A binder at this site on ribosome-binding factor A, from an Elusimicrobiota bacterium, has to cover nonpolar patches while accommodating the charged and polar groups among them. The surface combines a helical stretch rich in glutamate and leucine with neighbouring β-strands. The binder is a 119-residue nanobody. Structures and binding changes alike are computed, reflecting a model's assessment of each variant's interface, and are not measured.

Target sequence: MISRRLERVNELLLREIANFVLENQPPDTGLLTFTSVKTTDDLMSARVFYSVLGSDAEKTRAAEALNGMKYDLTRSMRRLESLRRIPVLEFVWDETPERAARINELIQRIHTEEPPPPAPRRRKRPEGQ

Starting nanobody: QVKLQESGGGLVQPGGSLRLSCASSVPLSSINYIGWYRQAPGKQRELVAGIFSDGRTRYADSVKGRFTISRDDAKNTVFLQMNSLTTEDTAVYYCNAYIFEGRQGLQYWGQGTQVTVSS

Computed backbone of the complex, before any changes:
Amino acid sequence: MISRRLERVNELLLREIANFVLENQPPDTGLLTFTSVKTTDDLMSARVFYSVLGSDAEKTRAAEALNGMKYDLTRSMRRLESLRRIPVLEFVWDETPERAARINELIQRIHTEEPPPPAPRRRKRPEGQ
Amino acid sequence: QVKLQESGGGLVQPGGSLRLSCASSVPLSSINYIGWYRQAPGKQRELVAGIFSDGRTRYADSVKGRFTISRDDAKNTVFLQMNSLTTEDTAVYYCNAYIFEGRQGLQYWGQGTQVTVSS
Repeated sequence: MISRRLERVNELLLREIANFVLENQPPDTGLLTFTSVKTTDDLMSARVFYSVLGSDAEKTRAAEALNGMKYDLTRSMRRLESLRRIPVLEFVWDETPERAARINELIQRIHTEEPPPPAPRRRKRPEGQ
Repeated sequence: QVKLQESGGGLVQPGGSLRLSCASSVPLSSINYIGWYRQAPGKQRELVAGIFSDGRTRYADSVKGRFTISRDDAKNTVFLQMNSLTTEDTAVYYCNAYIFEGRQGLQYWGQGTQVTVSS
């Protein structure tokens, strides 16, 4: 069971991380979005789930960019008065948005009678951390 | 559920201008980020321009100085003014909204509008 304190922390972190990264991400990192944050009860660490829609090269560059921004992102968040401590961030791949786009594509192909594309593989952890 | 509808695409000659619109079914104040993306045949989708809820903007290097993103909250619409168009700008242009719904970040796409720059 997650407390209302943790729920508020997760929501705050999601918004702050997403805004920082969207403003500062380098080129050729695809469509990088953040889906959720899960912080430990002791507030020492947080898993930050993200997705990239793009080429494999763009996905790799996105993971590298996230790890490269981690220090500056943490520094930026230390100014938040609602947090006494910034959890250590771990960026974790979330395949859900890519899977939803793939299912939509399969539905379109059924209407045109084309063979479906291969199913997406299970989610891989991005490089880094 | 957020619905986005792009409009304003068409055929234009090099050096010309177009203004794209992205109409939202919800108030723009409820959307964290709206981005314009484009995809040319055989290429990956790329960022063109984006605008945050607080009005900050972002542009791809290839369009800086030529394109301007703006928003009209009263019309629930985001605009992309495209000037000095070249054949390299030919693509389908998509609007994307990134919104926080509780503890989740969600994205929504429009259907796209074709821009063709040709003599």

Numbering is sequential along each chain, not an antibody scheme. Substitutions are always in the binder. Each candidate is built from and compared with the incumbent, the best design so far.

## Candidate 1

Tyr33Phe + Phe52Glu + Gly105Asn, one substitution in each CDR, is predicted to weaken binding sharply. In the incumbent, both aromatic rings rest against target Leu22, and Gly105 forms a backbone-to-backbone hydrogen bond with target Thr35. The candidate has no reliable pose, so any explanation is tentative, but Glu52 would put a negative charge beside target Glu23.

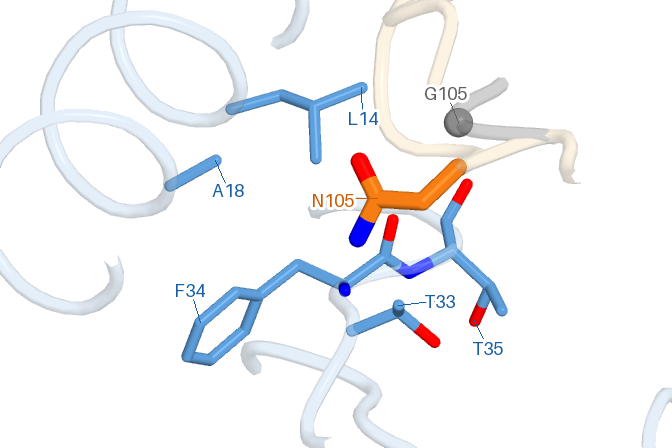
Gly105Asn overlaid on the incumbent's pose near target Thr33, Phe34 and Thr35, with the old side chain gray, the new one orange and target residues blue. Here and below, any dashes link polar atoms that lie close in one sampled model; the description keeps to bonds found in a majority of the models.

## Candidate 2

For Phe52Tyr + Gly105Gln, the predicted effect is strongly negative. Again the model cannot place the binder with confidence. Tyrosine only adds a hydroxyl to the CDR2 ring, whereas glutamine adds a whole side chain where CDR3 meets the target's strand. Crowding there is plausible, though neither substitution is tested alone.

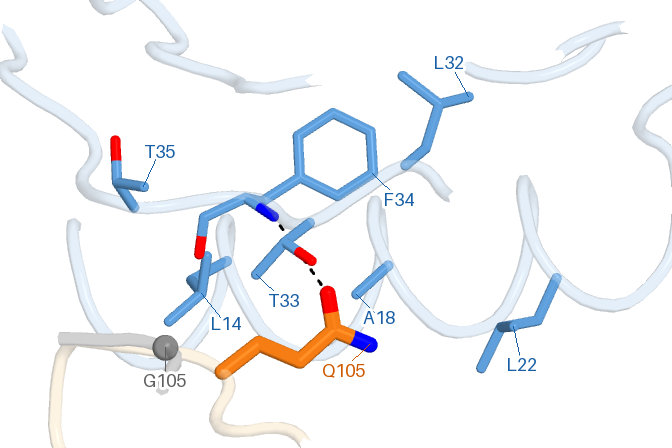
Gly105Gln with target Leu14, Thr33, Phe34 and Thr35.

## Candidate 3

Asn32Phe + Tyr33Gln + Phe52Arg is predicted to strengthen binding. In CDR1, Asn32's hydrogen bond to target Asn19 gives way to a ring lying across target Ala18, Asn19 and Leu22. In CDR2, Arg52 gives up phenylalanine's packing and hydrogen-bonds to Asn19 instead. Gln33 only grazes the target, and binder Tyr98 loses contact with Ala18. The loops appear to trade roles, with CDR1 covering the nonpolar patch and CDR2 supplying the polar partner. All three substitutions enter the new incumbent.

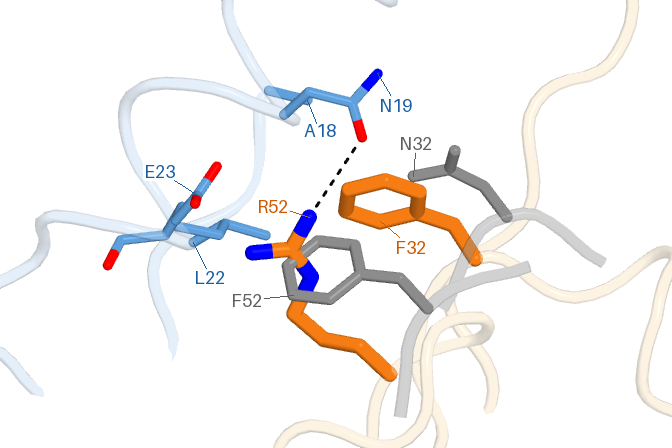
Asn32Phe and Phe52Arg beside target Ala18, Asn19, Leu22 and Glu23.

## Candidate 4

Phe32Trp + Tyr98Thr + Leu106Ile brings a large predicted loss of binding. No dependable pose emerges. The incumbent's Tyr98, in CDR3, touches target Leu22, Thr33 and Phe34 and hydrogen-bonds to the Phe34 backbone, a span threonine is probably too short to cover. Tryptophan may also overfill Phe32's place on the helix. Leu106 has no steady contact to lose.

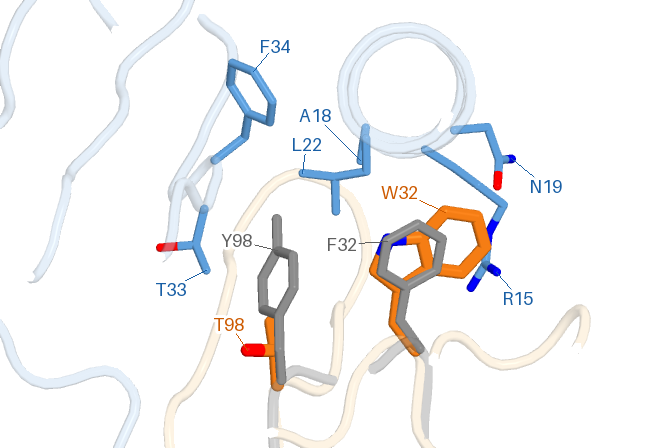
Phe32Trp and Tyr98Thr overlaid on the incumbent's pose near target Ala18, Leu22 and Phe34.

## Candidate 5

With Arg56Asn + Leu106Asn + Tyr108Ile, predicted binding is much weaker. Arg56 in CDR2 forms a salt bridge with target Glu23, which the short, neutral asparagine cannot replace. The pose shifts, and binder Arg58 stops packing against target Gln25. The two CDR3 positions make no steady contact before or after, so the lost charge pair is the most visible suspect.

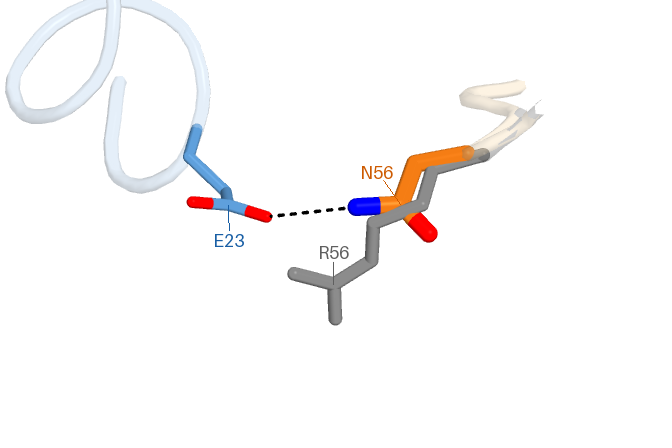
Arg56Asn near target Glu23, with the old binder overlaid on the new pose.

## Candidate 6

Arg103Tyr + Leu106Ala, both in CDR3, leaves predicted binding essentially unchanged. In a shifted pose, tyrosine keeps arginine's contacts with target Glu7 and Glu11 and adds Ile2 and Asn10, while Ala106 makes no steady contact. Wider coverage brings no clear gain here, and the incumbent stays.

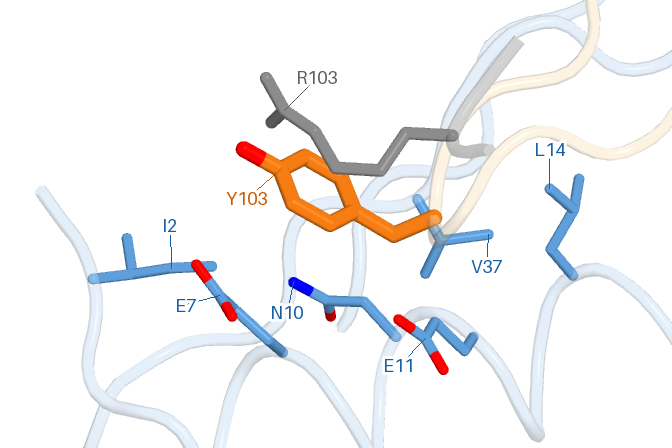
Arg103Tyr among target Ile2, Glu7, Asn10 and Glu11.

## Candidate 7

The predicted effect of Arg58Lys + Phe100Leu + Gly105Leu is severely negative. The incumbent's Arg58 hydrogen-bonds to target Gln25, and its Phe100, in CDR3, covers target Leu14, Arg15 and Ala18. Leucine could cover less of that helix at 100 and crowd the strand at 105, but without a credible pose the causes cannot be separated.

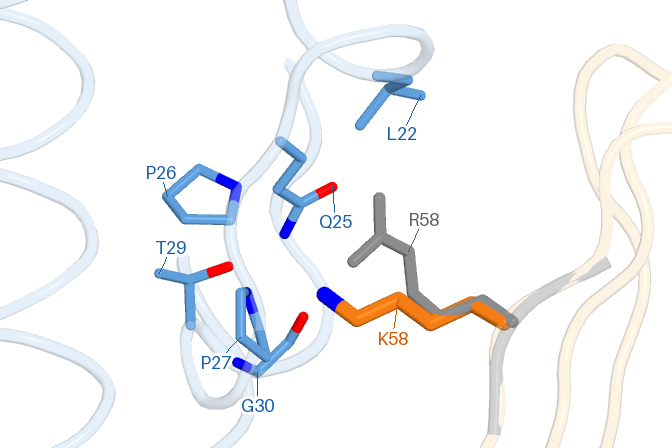
Arg58Lys overlaid on the incumbent's pose near target Leu22 and Gln25.

## Candidate 8

Glu101Arg + Arg103Tyr + Tyr108His has a roughly neutral predicted effect. Tyr103 again reaches target Ile2, Glu7, Asn10 and Glu11. CDR3 positions 101 and 108 have no steady partner in either design, which may be why even a charge reversal is tolerated. Nothing is carried forward.

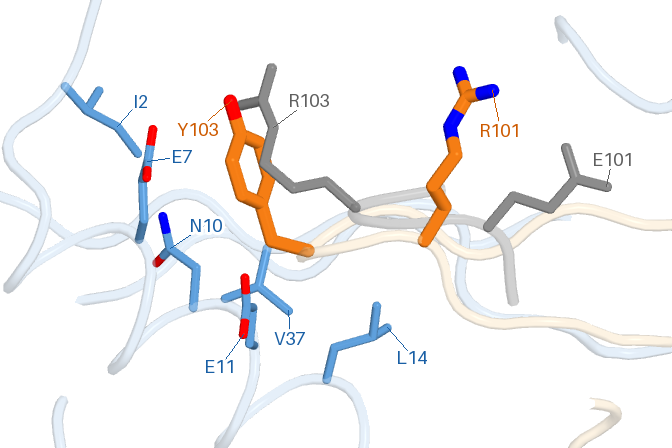
Arg103Tyr and Glu101Arg, with target Ile2, Glu7, Asn10 and Glu11.

## Candidate 9

Arg103Ser + Gly105Thr is predicted to weaken binding greatly. Ser103 trades target Glu7 for Asn10 and gains a backbone hydrogen bond with Val37, while Thr105 keeps the bond to target Thr35 and packs against it. However, the pose moves: binder Phe32 loses contact with Asn19, Tyr98 with Leu22, and Gln107 loses its hydrogen bond to Thr33. The local gains seem to cost the fit elsewhere.

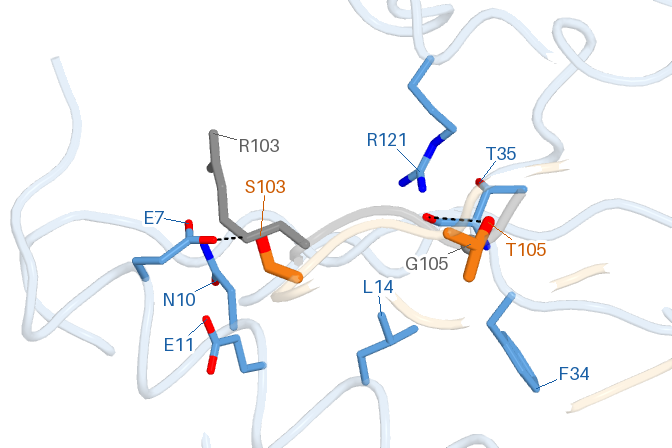
Arg103Ser and Gly105Thr near target Asn10, Glu11 and Thr35.

## Candidate 10

For Arg103Tyr + Leu106Ala + Tyr108His, the predicted effect is positive. Tyr103 adds target Asn10 to arginine's contacts, and Ala106 brushes target Thr33. As the pose adjusts, binder Arg52 gains a salt bridge to Glu23, while Arg56 loses its packing there and Arg58 loses its hold on Gln25. Only His108 distinguishes this design from candidate 6, yet it has no steady contact, so its influence is presumably indirect. The trio is carried forward.

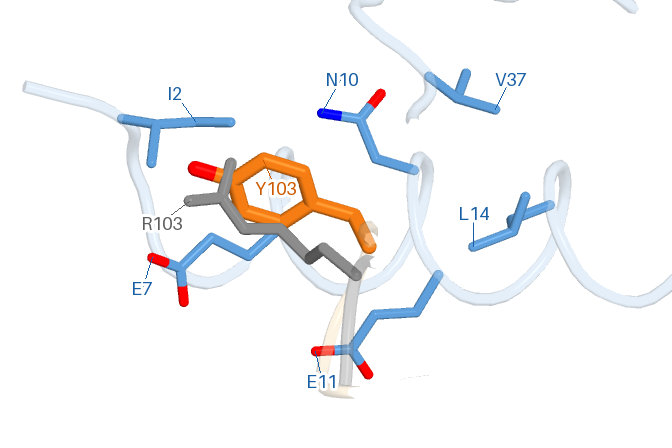
Arg103Tyr with target Glu7, Asn10 and Glu11.

## Candidate 11

Arg56Lys + Gln107Phe lowers predicted binding substantially. Lysine preserves the salt bridge to target Glu23. In CDR3, Gln107 touches target Leu31 and hydrogen-bonds to Thr33, whereas phenylalanine lies against Thr33 and Thr35 in a shifted pose. Its ring cannot make that hydrogen bond, a likely contributor, although lysine may share the responsibility.

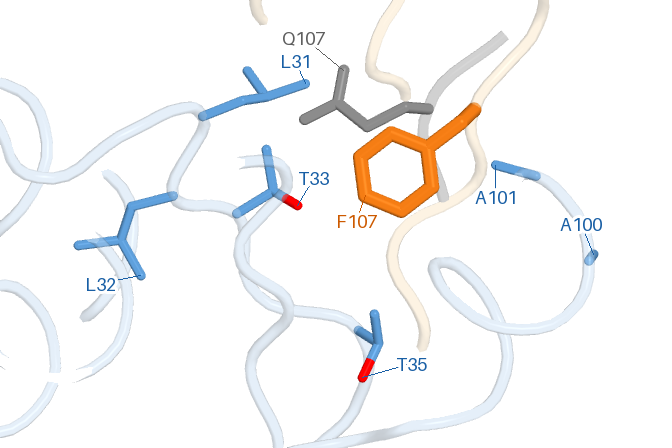
Gln107Phe beside target Leu31, Thr33 and Thr35.

## Candidate 12

Phe32Arg + Arg58Tyr has a large negative predicted effect. Arg32 replaces the ring's packing with hydrogen bonds to target Asn19 and the Ala18 backbone. Tyr58 finds target Glu58, and the displaced binder gains contacts with target Leu31 and Leu53. Meanwhile, both salt bridges to Glu23 vanish, as does Arg52's bond to Asn19. The new contacts appear to be poor compensation for those on the helix.

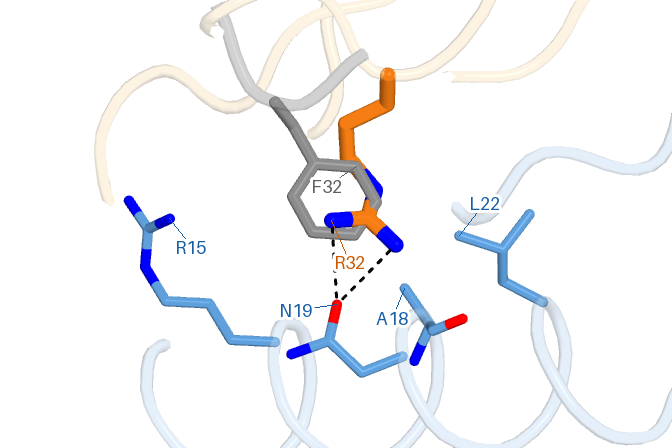
Phe32Arg near target Ala18, Asn19 and Leu22.

## Candidate 13

Under Phe32Asn + Tyr98Phe + Tyr103Asp, predicted binding falls steeply. The pose shifts, and Asn32 hydrogen-bonds to target Asn19 while binder Arg52 no longer does. Phe98, lacking the hydroxyl, loses the bond to the target's Phe34 backbone and touches Ala18 instead of Thr33. Asp103 loses contact with target Glu7 and sets a negative charge against Glu11. Any of these could be costly.

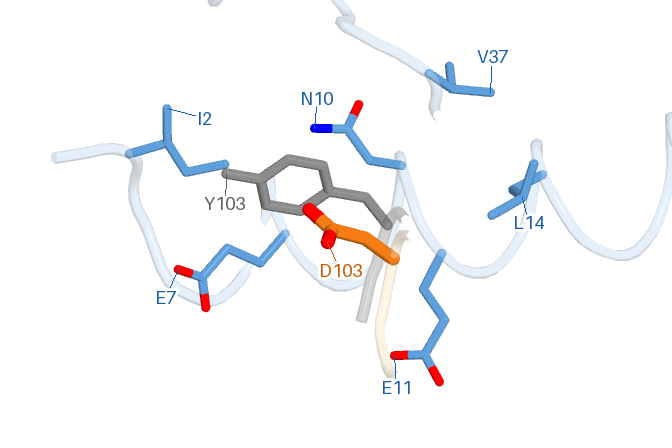
Tyr103Asp among target Glu7, Asn10 and Glu11.

## Candidate 14

Ile34Met + Asp54Asn is predicted to strengthen binding. Neither original residue has a steady target contact, nor does Met34 in CDR1. Asn54 in CDR2 just reaches target Glu23, and in the adjusted pose binder Arg56 packs against that glutamate again. Removing a negative charge near Glu23 may help, though methionine could contribute from within the fold. This becomes the incumbent.

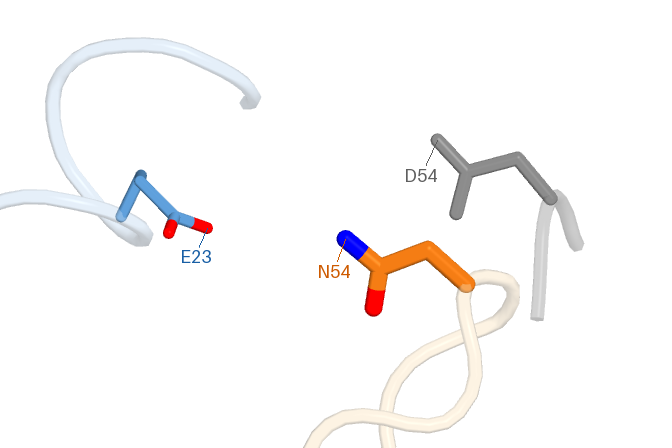
Asp54Asn next to target Glu23.

## Candidate 15

Phe32Ala + Arg52Gln + Asn54Trp is expected to bind far more weakly. Alanine loses the ring's contacts with the helix. Gln52 touches target Leu22 and hydrogen-bonds to its backbone, but gives up arginine's bonds to Asn19 and Glu23. Trp54 settles against Asn19, and the shift costs binder Gly102 its backbone hydrogen bond to target Arg15. Losing both nonpolar cover and a charge pair probably outweighs the additions.

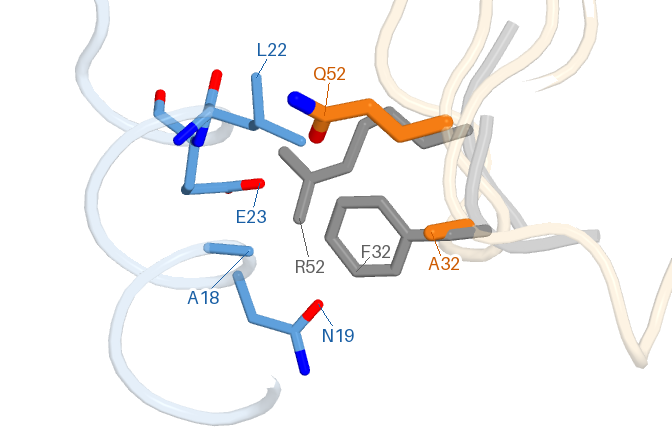
Arg52Gln and Phe32Ala near target Ala18, Asn19, Leu22 and Glu23.

## Candidate 16

The CDR3 set Tyr98Trp + Gly102Glu + Gln104Thr is predicted to weaken binding markedly. The model finds no trustworthy pose. Tryptophan may not reproduce Tyr98's bond to the target's Phe34 backbone, and glutamate could restrict the loop where Gly102 meets target Arg15. The incumbent's Gln104 only skims the target.

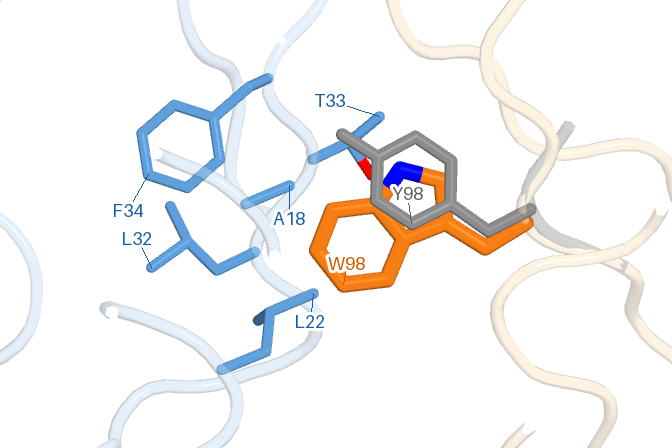
Tyr98Trp overlaid on the incumbent's pose near target Leu22, Thr33 and Phe34.

## Candidate 17

With Gly102Glu + Gly105Arg, the predicted effect is strongly negative. The pose is again uncertain. Both glycines bond through their backbones, to target Arg15 and Thr35 respectively. Glutamate might look like a partner for Arg15, but the loop may need glycine's small size and flexibility to approach so closely.

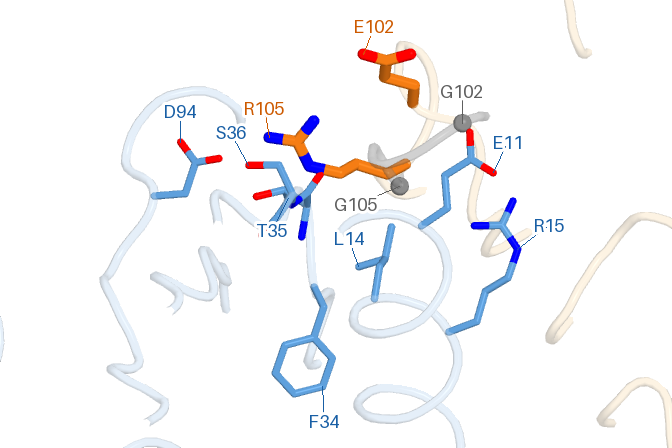
Gly105Arg and Gly102Glu overlaid on the incumbent's pose near target Arg15 and Thr35.

## Candidate 18

Arg52Ala + Glu101Trp + Gly105His greatly reduces predicted binding. No convincing pose is found. Alanine cannot make Arg52's bonds to target Asn19 and Glu23, tryptophan adds bulk where Glu101 only grazes target Arg15, and histidine may obstruct the approach to target Thr35.

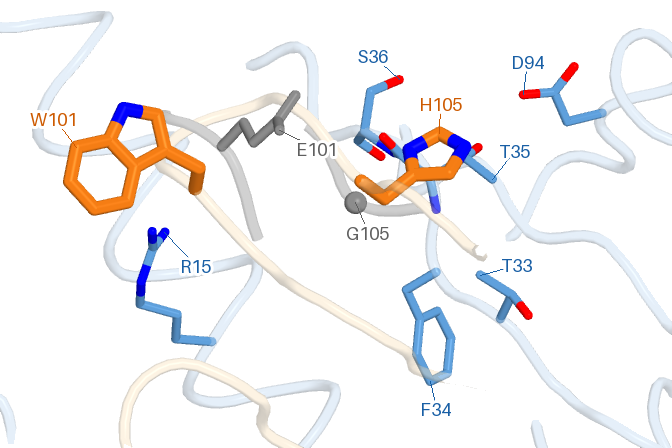
Gly105His and Glu101Trp overlaid on the incumbent's pose near target Arg15 and Thr35.

## The resulting design

Candidate 14 is the best overall, with a confidently modelled interface and much stronger predicted binding than the start. It carries Asn32Phe + Tyr33Gln + Ile34Met + Phe52Arg + Asp54Asn + Arg103Tyr + Leu106Ala + Tyr108His.

Final sequence: QVKLQESGGGLVQPGGSLRLSCASSVPLSSIFQMGWYRQAPGKQRELVAGIRSNGRTRYADSVKGRFTISRDDAKNTVFLQMNSLTTEDTAVYYCNAYIFEGYQGAQHWGQGTQVTVSS

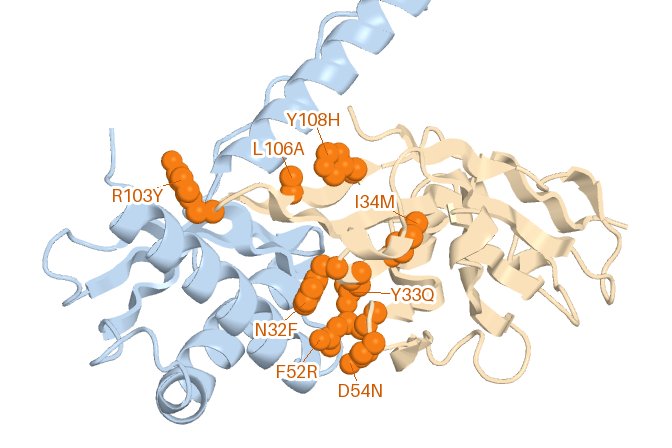
The final complex, with the target pale blue, the binder pale orange and side chains that differ from the start as orange spheres.

## What this target wants

Along the target's helix, the predictions favor aromatic cover: binder Phe32 over Ala18, Asn19 and Leu22, Phe100 over Leu14, Arg15 and Ala18, and Tyr103 near Glu7, Asn10 and Glu11. Around target Glu23, they favor arginines at binder 52 and 56 and a neutral asparagine at 54.

Along the strands, they favor retaining hydrogen bonds from binder Tyr98 to the Phe34 backbone, Gly105 to the Thr35 backbone, and Gln107 to Thr33. Framework Tyr37 and Trp109 cover target Leu31, though neither is varied.

The predictions argue against acidic residues facing the target's glutamates, against replacing Phe32 or Tyr98, and against adding side chains at Gly102 or Gly105. Every candidate that replaces either glycine is predicted to bind far more weakly. Because substitutions always come in groups, these preferences are inferences from combinations.